Researcher: The target is a bacterial type-4 uracil-DNA glycosylase, with this sequence: MENQLNLFSLDDGQETRDHGQQTTDSKQARPDKGPAETNSILNPSVSILYNSLEEAKSAAMSCKKCKLCEGRTNVVFSDGIENAKIMIIGEGPGENEDLQGLPFVGRAGKLLDKIFESVGLNRKEHLYICNIVKCRPPNNRAPEEDEANACSEYLKAQIKYVNPKIIILAGAVAVKGILKKKDVKITKIRGEWIELEDLLLAGRKIMPIFHPSYLLRHEWNKAPDSPKAMMWKDIQEIKRVYDSLA

The starting design is a 93-residue minibinder: MKEFFKGLSREEREEIFAEFMIKKIGIYDEELFDMVDELLNLMLNDDDEDEEELDRRFEYAFDLLDRFLAERYPGLTADDVDDFLNSLIEEYQ

Co-folded model of the target and the binder:
């Protein structure tokens, strides 16, 4: 029997660009942008507390700065490669992530891998994956604002030291954590490139996408405007911009 | 349309799910029914005010189902239940 991996069929996506050429004159093409956001939790006046990614990880593994430390089994810091051009930021750990100490390893995480693999991008070679909070909230509730704020020092270090060109925000919690907007409708902003002026985020291309769990819950929807169809558009646009990087 | 399922009584849903359970595990289990019914309700919920909360509840419900099936009915997987529910909804669209 197959699991959730059959939910997002992108069989035609495996015949992506096979040239592998990195030197092109097309690097001047910029994707469309949404409105510029100048209000981010990643305030450039706040110093990065850590001198390296490893220092931030070590601090996170023993962190007790918010109440989420009381219910976690493992701190879930990151997965993927530490110099990835693409960083994916999700909400926080679920049950499987908490038990394994790795982000995006449950049903939604496996679908996320399949979505990126459909355009030739994979966790081990191209992606750095992390979350707004590093500890599982009890009963999978949404992280609270004070919990996200307390945990943000690790995300700031991750963005600085991984230094991604592209940041993918998976779901509204990730969008709210980065943009500090209270009323986020992911369905209205997914697929649009955002550029921010914050020093930590300046020069990076940011795209909101559906959290993969939204696709799992709507798998039955086969319409041309389905969440699955929208994600296919978004991942192709991400790949196009990725390929345009030198 | 999901309108068909919104009109079903609990008893009508029990009959549909009971056929699936009898076929897969040979008995009707009310606790399994409640777990499967919760998943169906979440799949059919179109309240756009709380999509993120619905997604979290859906993931949690599947985690509970995985543990329940692994302990009680190891020959039936949460993926089997997922396939059943998606096929059921597609059939009545």
């Amino acid at each position: 029997m197959e699991n959730q991996l059959n939910l997002f069929s992108l069989d035609d996506g495996q015949e992506t660009r096979d040239h592998g050429q990195q030197t092109t004159d097309s690097k001047q093409a910029r994707p469309d942008k949404g409105p510029a956001e100048t209000n981010s939790i990643l305030n450039p006046s706040v110093s990065i507390l850590y001198n390296s990614l490893e220092e931030a990880k070590s601090a996170a593994m023993s962190c007790k700065k918010c109440k989420l430390c009381e219910g976690r089994t493992n701190v879930v810091f990151s997965d993927g490669i530490e110099n990835a051009k693409i960083m994916i930021i999700g909400e926080g750990p679920g049950e499987n992530e908490d038990l394994q100490g790795l982000p995006f390893v449950g049903r939604a995480g496996k679908l996320l891998d399949k979505i990126f693999e459909s355009v030739g991008l994979n966790r081990k070679e191209h992606l750095y994956i992390c979350n707004i909070v590093k500890c599982r909230p009890p009963n999978n509730r949404a992280p609270e604002e004070d919990e996200a704020n307390a945990c943000s020092e690790y995300l700031k270090a991750q963005i600085k030291y991984v230094n991604p060109k592209i940041i993918i925000l998976a779901g509204a919690v990730a969008v709210k954590g980065i943009l500090k907007k209270k009323d986020v409708k992911i369905t209205k902003i997914r697929g649009e490139w955002i550029e921010l002026e914050d020093l930590l985020l300046a020069g990076r291309k940011i795209m909101p996408i559906f959290h993969p769990s939204y696709l799992l819950r709507h798998e039955w929807n086969k319409a041309p405007d389905s969440p699955k169809a929208m994600m296919w558009k978004d991942i192709q646009e991400i790949k196009r911009v990725y390929d345009s990087l030198a | 349309m999901k309108e068909f399922f919104k009109g079903l009584s609990r008893e009508e849903r029990e009959e549909i799910f009971a056929e699936f359970m009898i076929k897969k595990i040979g008995i009707y289990d009310e606790e399994l029914f409640d777990m499967v019914d919760e998943l169906l309700n979440l799949m059919l919920n179109d309240d756009d005010e709380d999509e993120e909360e619905l997604d979290r509840r859906f993931e949690y419900a599947f985690d509970l189902l995985d543990r329940f099936l692994a302990e009680r009915y190891p020959g039936l997987t949460a993926d089997d239940v997922d396939d059943f529910l998606n096929s059921l909804i597609e059939e009545y669209q």

Where do they meet?

Modeller: The binder's fourth helix runs past the target's Ser213, Tyr214, Leu216 and Arg217 and reaches Glu91, Glu95 and Arg107. Its third and fifth helices meet the target's Trp220. Every structure here is computed, as is every verdict on whether a mutation helps binding; nothing is measured.

Researcher: Take the starting design as the baseline. Binder Ile89, in helix 5, rests against target Trp220. What does Ile89 to Leu do?

Modeller: Predicted binding is essentially unchanged, so the baseline stays. Leucine lies against the same ring, which seems to accept either hydrophobic shape.

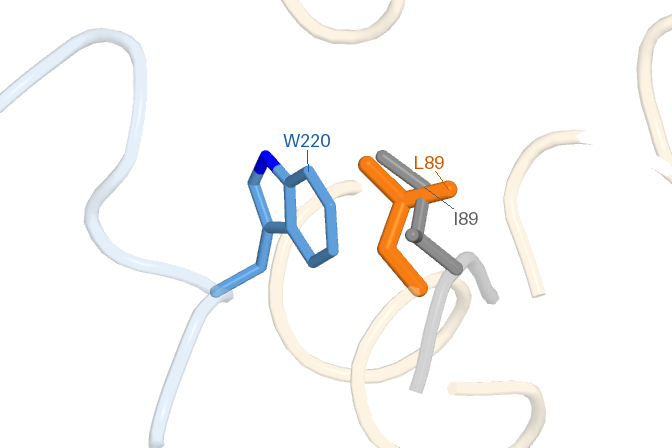
Binder Ile89 to Leu beside target Trp220, with the old side chain gray, the new one orange and target residues blue. The close-ups each come from a single predicted structure, whose polar contacts are dashed; the description keeps to bonds found in a majority of the models.

Researcher: Binder Glu52, in helix 4, touches target Ala172. What about Glu52 to Leu?

Modeller: Computed binding goes down sharply, and the variant is dropped. Leucine still touches Ala172, but binder Glu51 loses its salt bridge to target Arg217. The spot may need a polar side chain, though the contacts don't explain so large a fall.

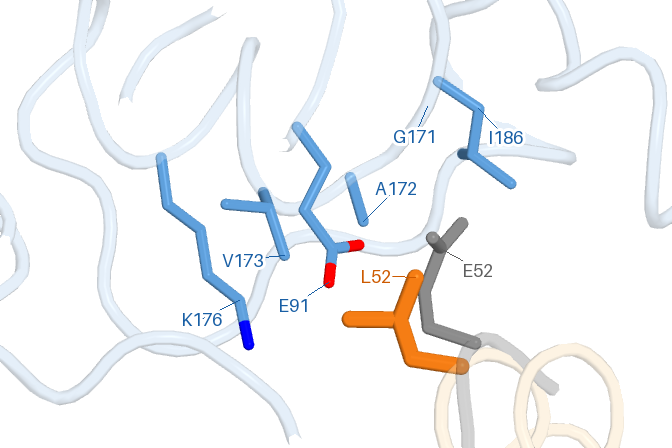
Binder Glu52 to Leu, with target Glu91, Ala172 and Lys176.

Researcher: In helix 4, Leu54 lies against target Arg217, while Arg56 forms a salt bridge with target Glu91 and touches Arg141 and Ala142. Suppose we combine Leu54 to Ala with Arg56 to Phe?

Modeller: That variant is less likely to bind, by the model. Alanine still reaches Arg217, and phenylalanine sits against Glu91 and Asn140 with no charge to offer. The lost salt bridge is a plausible cause, but either mutation could contribute.

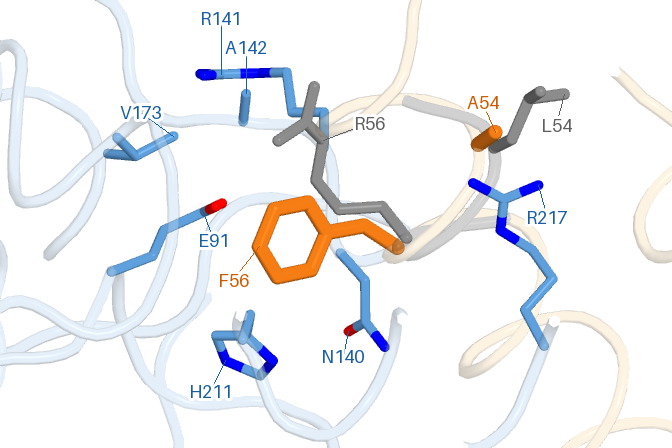
Binder Leu54 to Ala and Arg56 to Phe, with target Glu91, Asn140 and Arg217.

Researcher: Binder Lys2, in a loop, has no steady target contact, and Phe62, in helix 4, leans on target Arg107. How do Lys2 to Pro and Phe62 to Met fare together?

Modeller: Predicted binding is stronger, and this becomes the baseline. Pro2 makes no steady contact here, while Met62 keeps the one with Arg107. Flexible methionine may fit the arginine better, or proline may steady the chain's start; the pair doesn't tell us which matters.

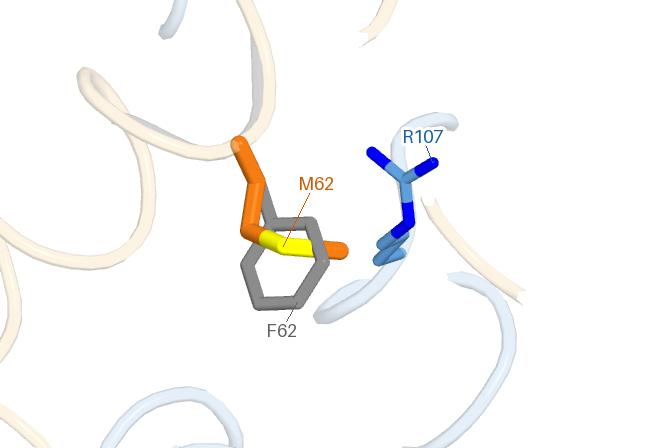
Binder Phe62 to Met beside target Arg107.

Researcher: What about Arg56 to Ile alone, at the binder position paired with target Glu91?

Modeller: Computed binding goes down, so we keep arginine. Isoleucine touches the target's Asn140, Arg141 and Ala142 but cannot form the salt bridge. Both hydrophobic replacements lose that pairing, which suggests the positive charge matters.

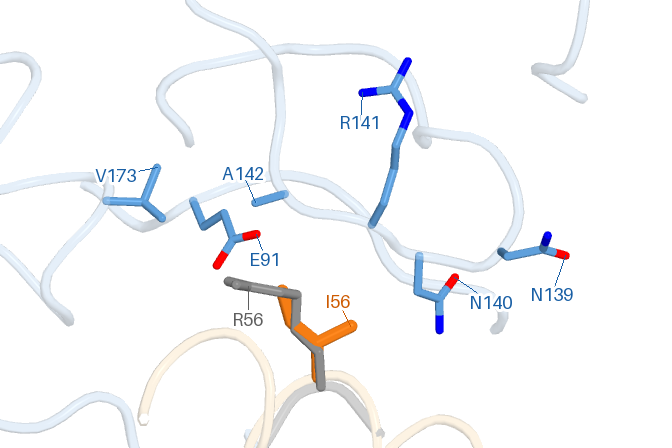
Binder Arg56 to Ile, with target Glu91, Asn140, Arg141 and Ala142.

Researcher: Binder Glu90, in helix 5, touches target Trp220 and forms a salt bridge with Lys222. What happens with Glu90 to Arg?

Modeller: Predicted binding holds level, and the baseline stands. Arginine contacts both residues, despite putting a positive charge near the lysine. That salt bridge appears dispensable.

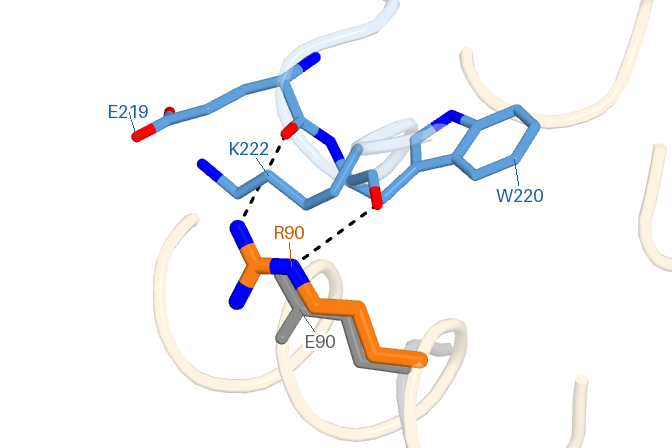
Binder Glu90 to Arg, with target Trp220 and Lys222.

Researcher: Binder Asp55, in helix 4, sits against target Ser213 and Tyr214 and pairs with Arg217. And Asp55 to Gln?

Modeller: The variant is far less likely to bind, by the model, and is set aside. Glutamine hydrogen-bonds to Arg217 and the Ser213 backbone, but the binder shifts and its Glu52 leaves target Ala172. A longer, neutral side chain probably cannot replace this short, charged anchor.

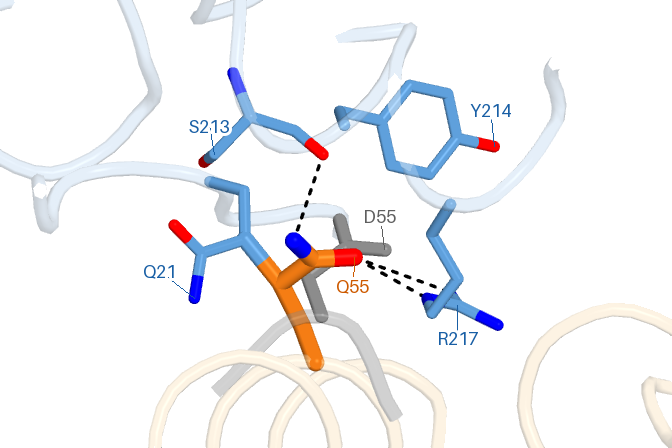
Binder Asp55 to Gln, with target Ser213, Tyr214 and Arg217, and the old binder laid onto the new pose.

Researcher: Binder Glu51, in helix 4, touches target Tyr214 and also pairs with Arg217. Asp82, in helix 5, lies near the like charge of target Glu219. What of Glu51 to Ala with Asp82 to Gly?

Modeller: Computed binding hardly moves, and neither is kept. Alanine retains only the Tyr214 contact, and glycine has no steady partner. Either both changes are mild, or losing an attraction offsets losing a repulsion.

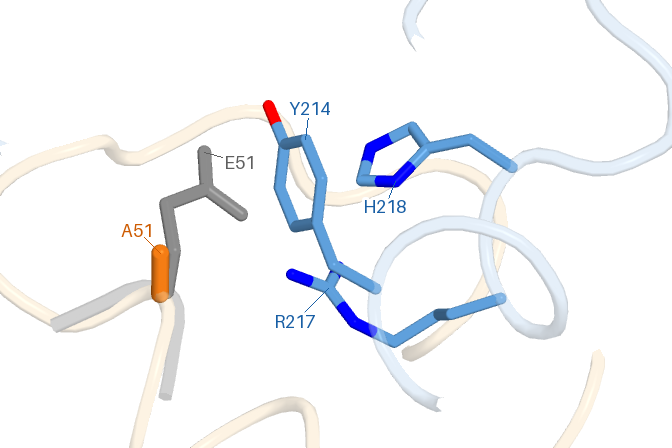
Binder Glu51 to Ala, with target Tyr214, Arg217 and His218.

Researcher: Does Ile89 to Leu, against target Trp220, behave differently on the present baseline?

Modeller: No, predicted binding is again about the same, and isoleucine stays. Leucine covers the tryptophan as before.

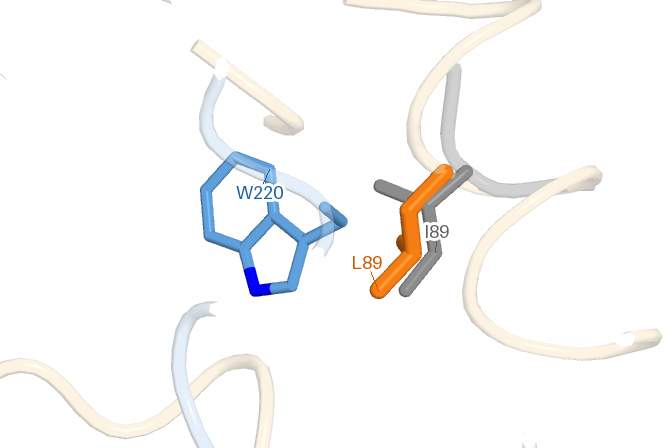
Binder Ile89 to Leu next to target Trp220.

Researcher: Binder Glu59, in helix 4, hydrogen-bonds to target Ser213. What does Glu59 to Arg give?

Modeller: Weaker predicted binding, so it isn't carried forward. Arginine keeps that bond, touches target His211 and pairs with Glu91. However, binder Leu54 loses target Arg217, and binder Glu52 loses its bond to the Ala172 backbone. The larger residue may unsettle its neighbours.

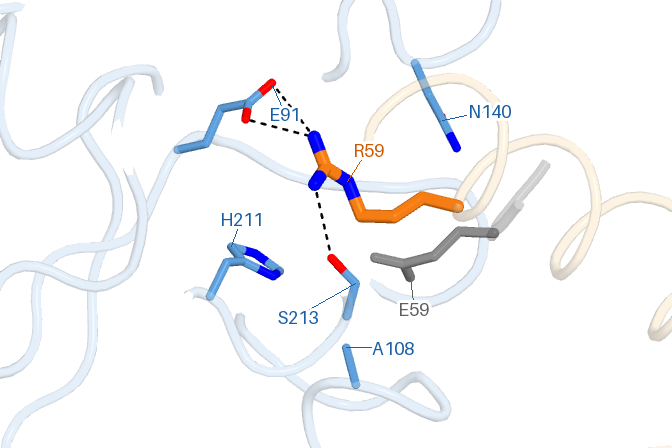
Binder Glu59 to Arg, with target Glu91, His211 and Ser213.

Researcher: Binder Gly7, in helix 1, has no steady target contact. What about Gly7 to Lys?

Modeller: The variant is about as likely to bind, by the model, and isn't adopted. Lysine finds no partner either, probably because it is too far from the target.

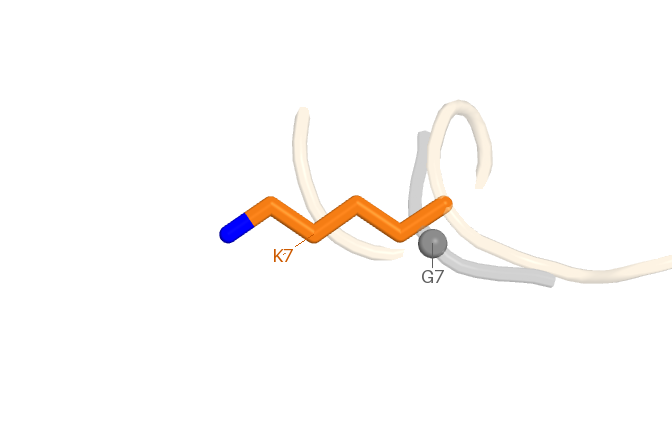
Binder Gly7 to Lys, with the old binder laid onto the new pose and no target residue close enough to draw.

Researcher: Binder Asp66, in helix 4, forms a salt bridge with target Arg107, and Asp82 neighbours target Glu219. How does Asp66 to Lys with Asp82 to Gln do?

Modeller: Computed binding goes down, and the baseline remains. The binder shifts, with Lys66 only grazing target Asn96, while Gln82 hydrogen-bonds to Arg107, Glu219 and the Leu216 backbone. Reversing the charge beside Arg107 is the likelier culprit, though that mutation isn't isolated.

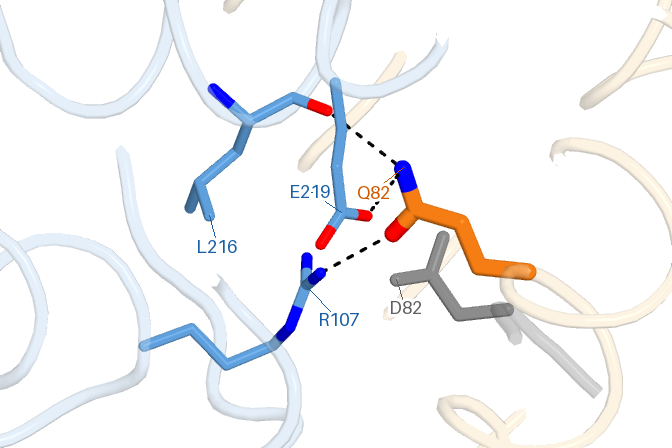
Binder Asp82 to Gln, with target Arg107, Leu216 and Glu219.

Researcher: What about Glu51 to Asp, shortening the binder side chain that meets target Tyr214 and Arg217?

Modeller: Predicted binding is much the same, so glutamate stays. Aspartate makes no steady contact, while binder Asp50 picks up target Lys185 and the backbone of Ile186 and Thr187. Position 51 seems not to be essential.

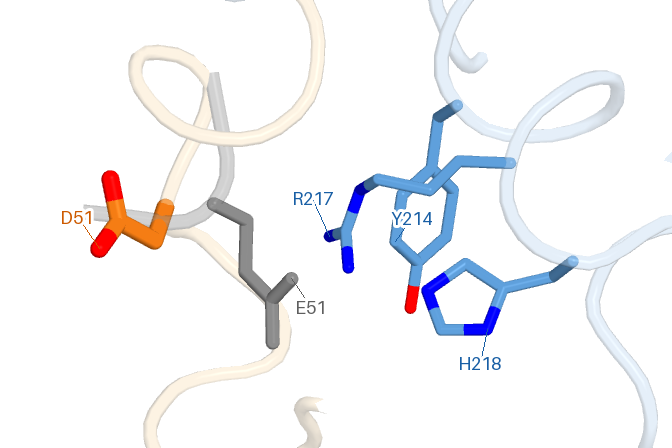
Binder Glu51 to Asp, with target Tyr214, Arg217 and His218.

Researcher: And Asp82 to Tyr alone, at the binder position near target Glu219?

Modeller: This variant is more likely to bind, by the model, and becomes the baseline. Tyrosine lies against target Leu216 and hydrogen-bonds to its backbone. The variants with glycine or glutamine also removed the repulsion without improving, so the ring's packing may be what counts, although both carried a second mutation.

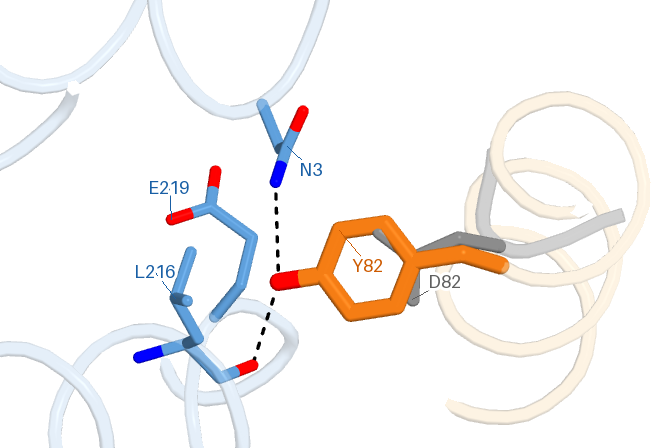
Binder Asp82 to Tyr, with target Leu216 and Glu219.

Researcher: Binder Phe58, in helix 4, rests on target Leu216 and Arg217. What does Phe58 to Trp do?

Modeller: Computed binding stays level, and phenylalanine is retained. Tryptophan meets the same two residues, so there seems to be room for a bigger ring but no reward.

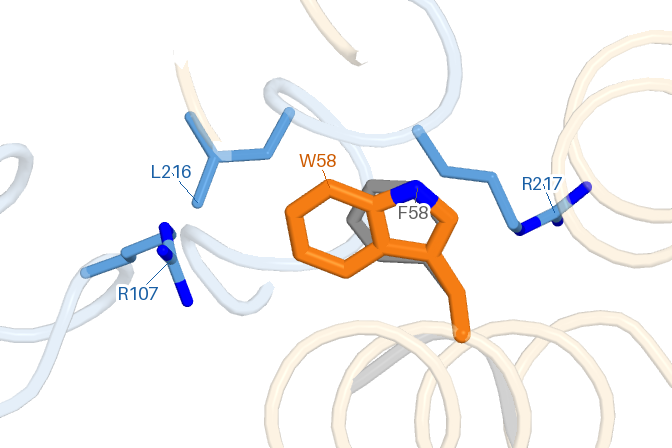
Binder Phe58 to Trp, with target Arg107, Leu216 and Arg217.

Researcher: Suppose Phe58 to Trp comes with Glu90 to Gln, at the binder position touching target Trp220 and Lys222?

Modeller: Predicted binding shows no real change, nor does the baseline. Trp58 keeps its partners, and Gln90 only brushes Trp220 and Lys222. Again, that salt bridge looks optional.

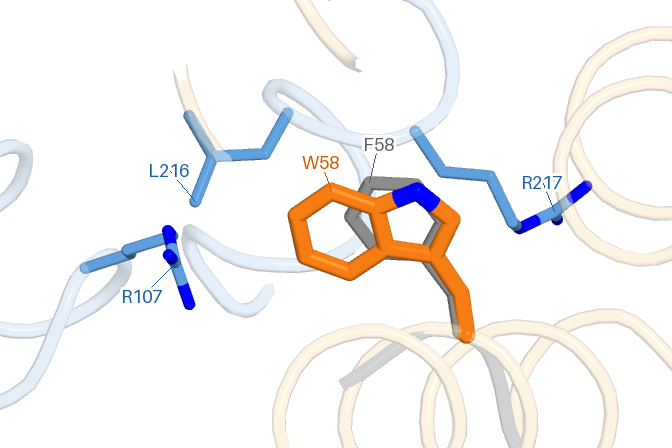
Binder Phe58 to Trp in the variant with Gln90, beside target Leu216 and Arg217.

Researcher: And Phe58 to Trp with Glu51 to Asp, both at binder positions contacting target Arg217?

Modeller: The pair is no more or less likely to bind, by the model, and isn't kept. Trp58 sits as before, and this time Asp51 preserves the Tyr214 contact and the Arg217 salt bridge. Similar outcomes with and without that bridge suggest it adds little.

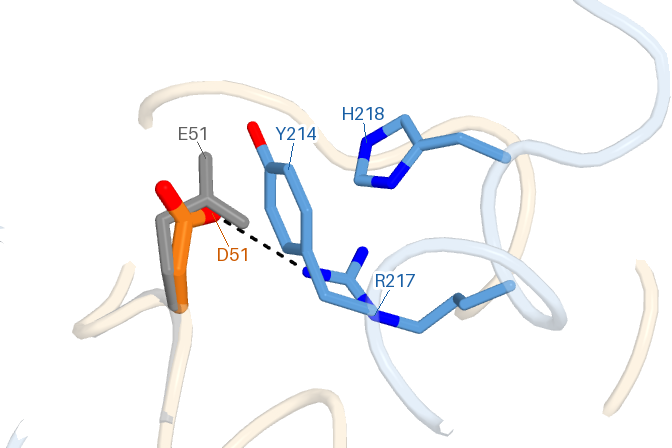
Binder Glu51 to Asp in the variant with Trp58, beside target Tyr214 and Arg217.

Researcher: Binder Asp50, in a loop, and Leu64, in helix 4, have no steady target contacts. What about Asp50 to Leu with Leu64 to Glu?

Modeller: Computed binding is about even, leaving the baseline in place. Neither new residue engages the target. Binder Glu51 loses its Arg217 salt bridge and binder Glu52 trades its Ala172 backbone bond for a pairing with target Lys176, apparently at no net cost.

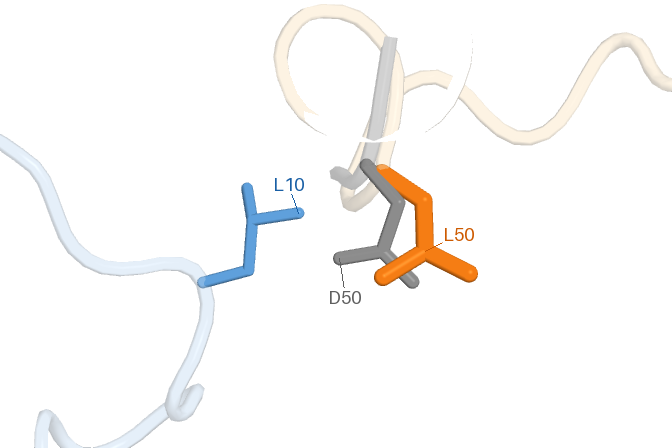
Binder Asp50 to Leu, with target Leu10.

Researcher: Which design is best overall?

Modeller: The one carrying Lys2 to Pro, Phe62 to Met and Asp82 to Tyr. Its predicted binding is far stronger than the starting design's, and its modelled interface is confident, with Pro2 now touching target Trp220. Its sequence is: MPEFFKGLSREEREEIFAEFMIKKIGIYDEELFDMVDELLNLMLNDDDEDEEELDRRFEYAMDLLDRFLAERYPGLTADDVYDFLNSLIEEYQ

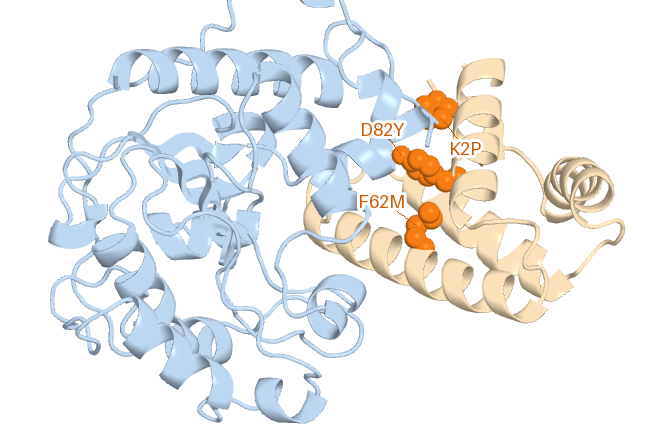
The final complex, with the target pale blue, the binder pale orange and side chains that differ from the start as orange spheres.

Researcher: So what does this target want from a binder?

Modeller: The predictions favor a fourth helix with well-placed charges: Asp55 for the target's Arg217, Arg56 for its Glu91, Glu52 by its Ala172, Glu59 by its Ser213 and probably Asp66 for its Arg107. They also favor Tyr82 against target Leu216, and Met62 together with Pro2. Either phenylalanine or tryptophan serves at binder position 58, and isoleucine or leucine at 89, against target Trp220. Binder positions 51 and 90 are tolerant.

They argue against leucine at 52, glutamine at 55, hydrophobic residues at 56, arginine at 59 and probably lysine at 66. A new hydrogen bond or salt bridge is not enough for stronger predicted binding when it comes with a shifted helix or lost neighbouring contacts.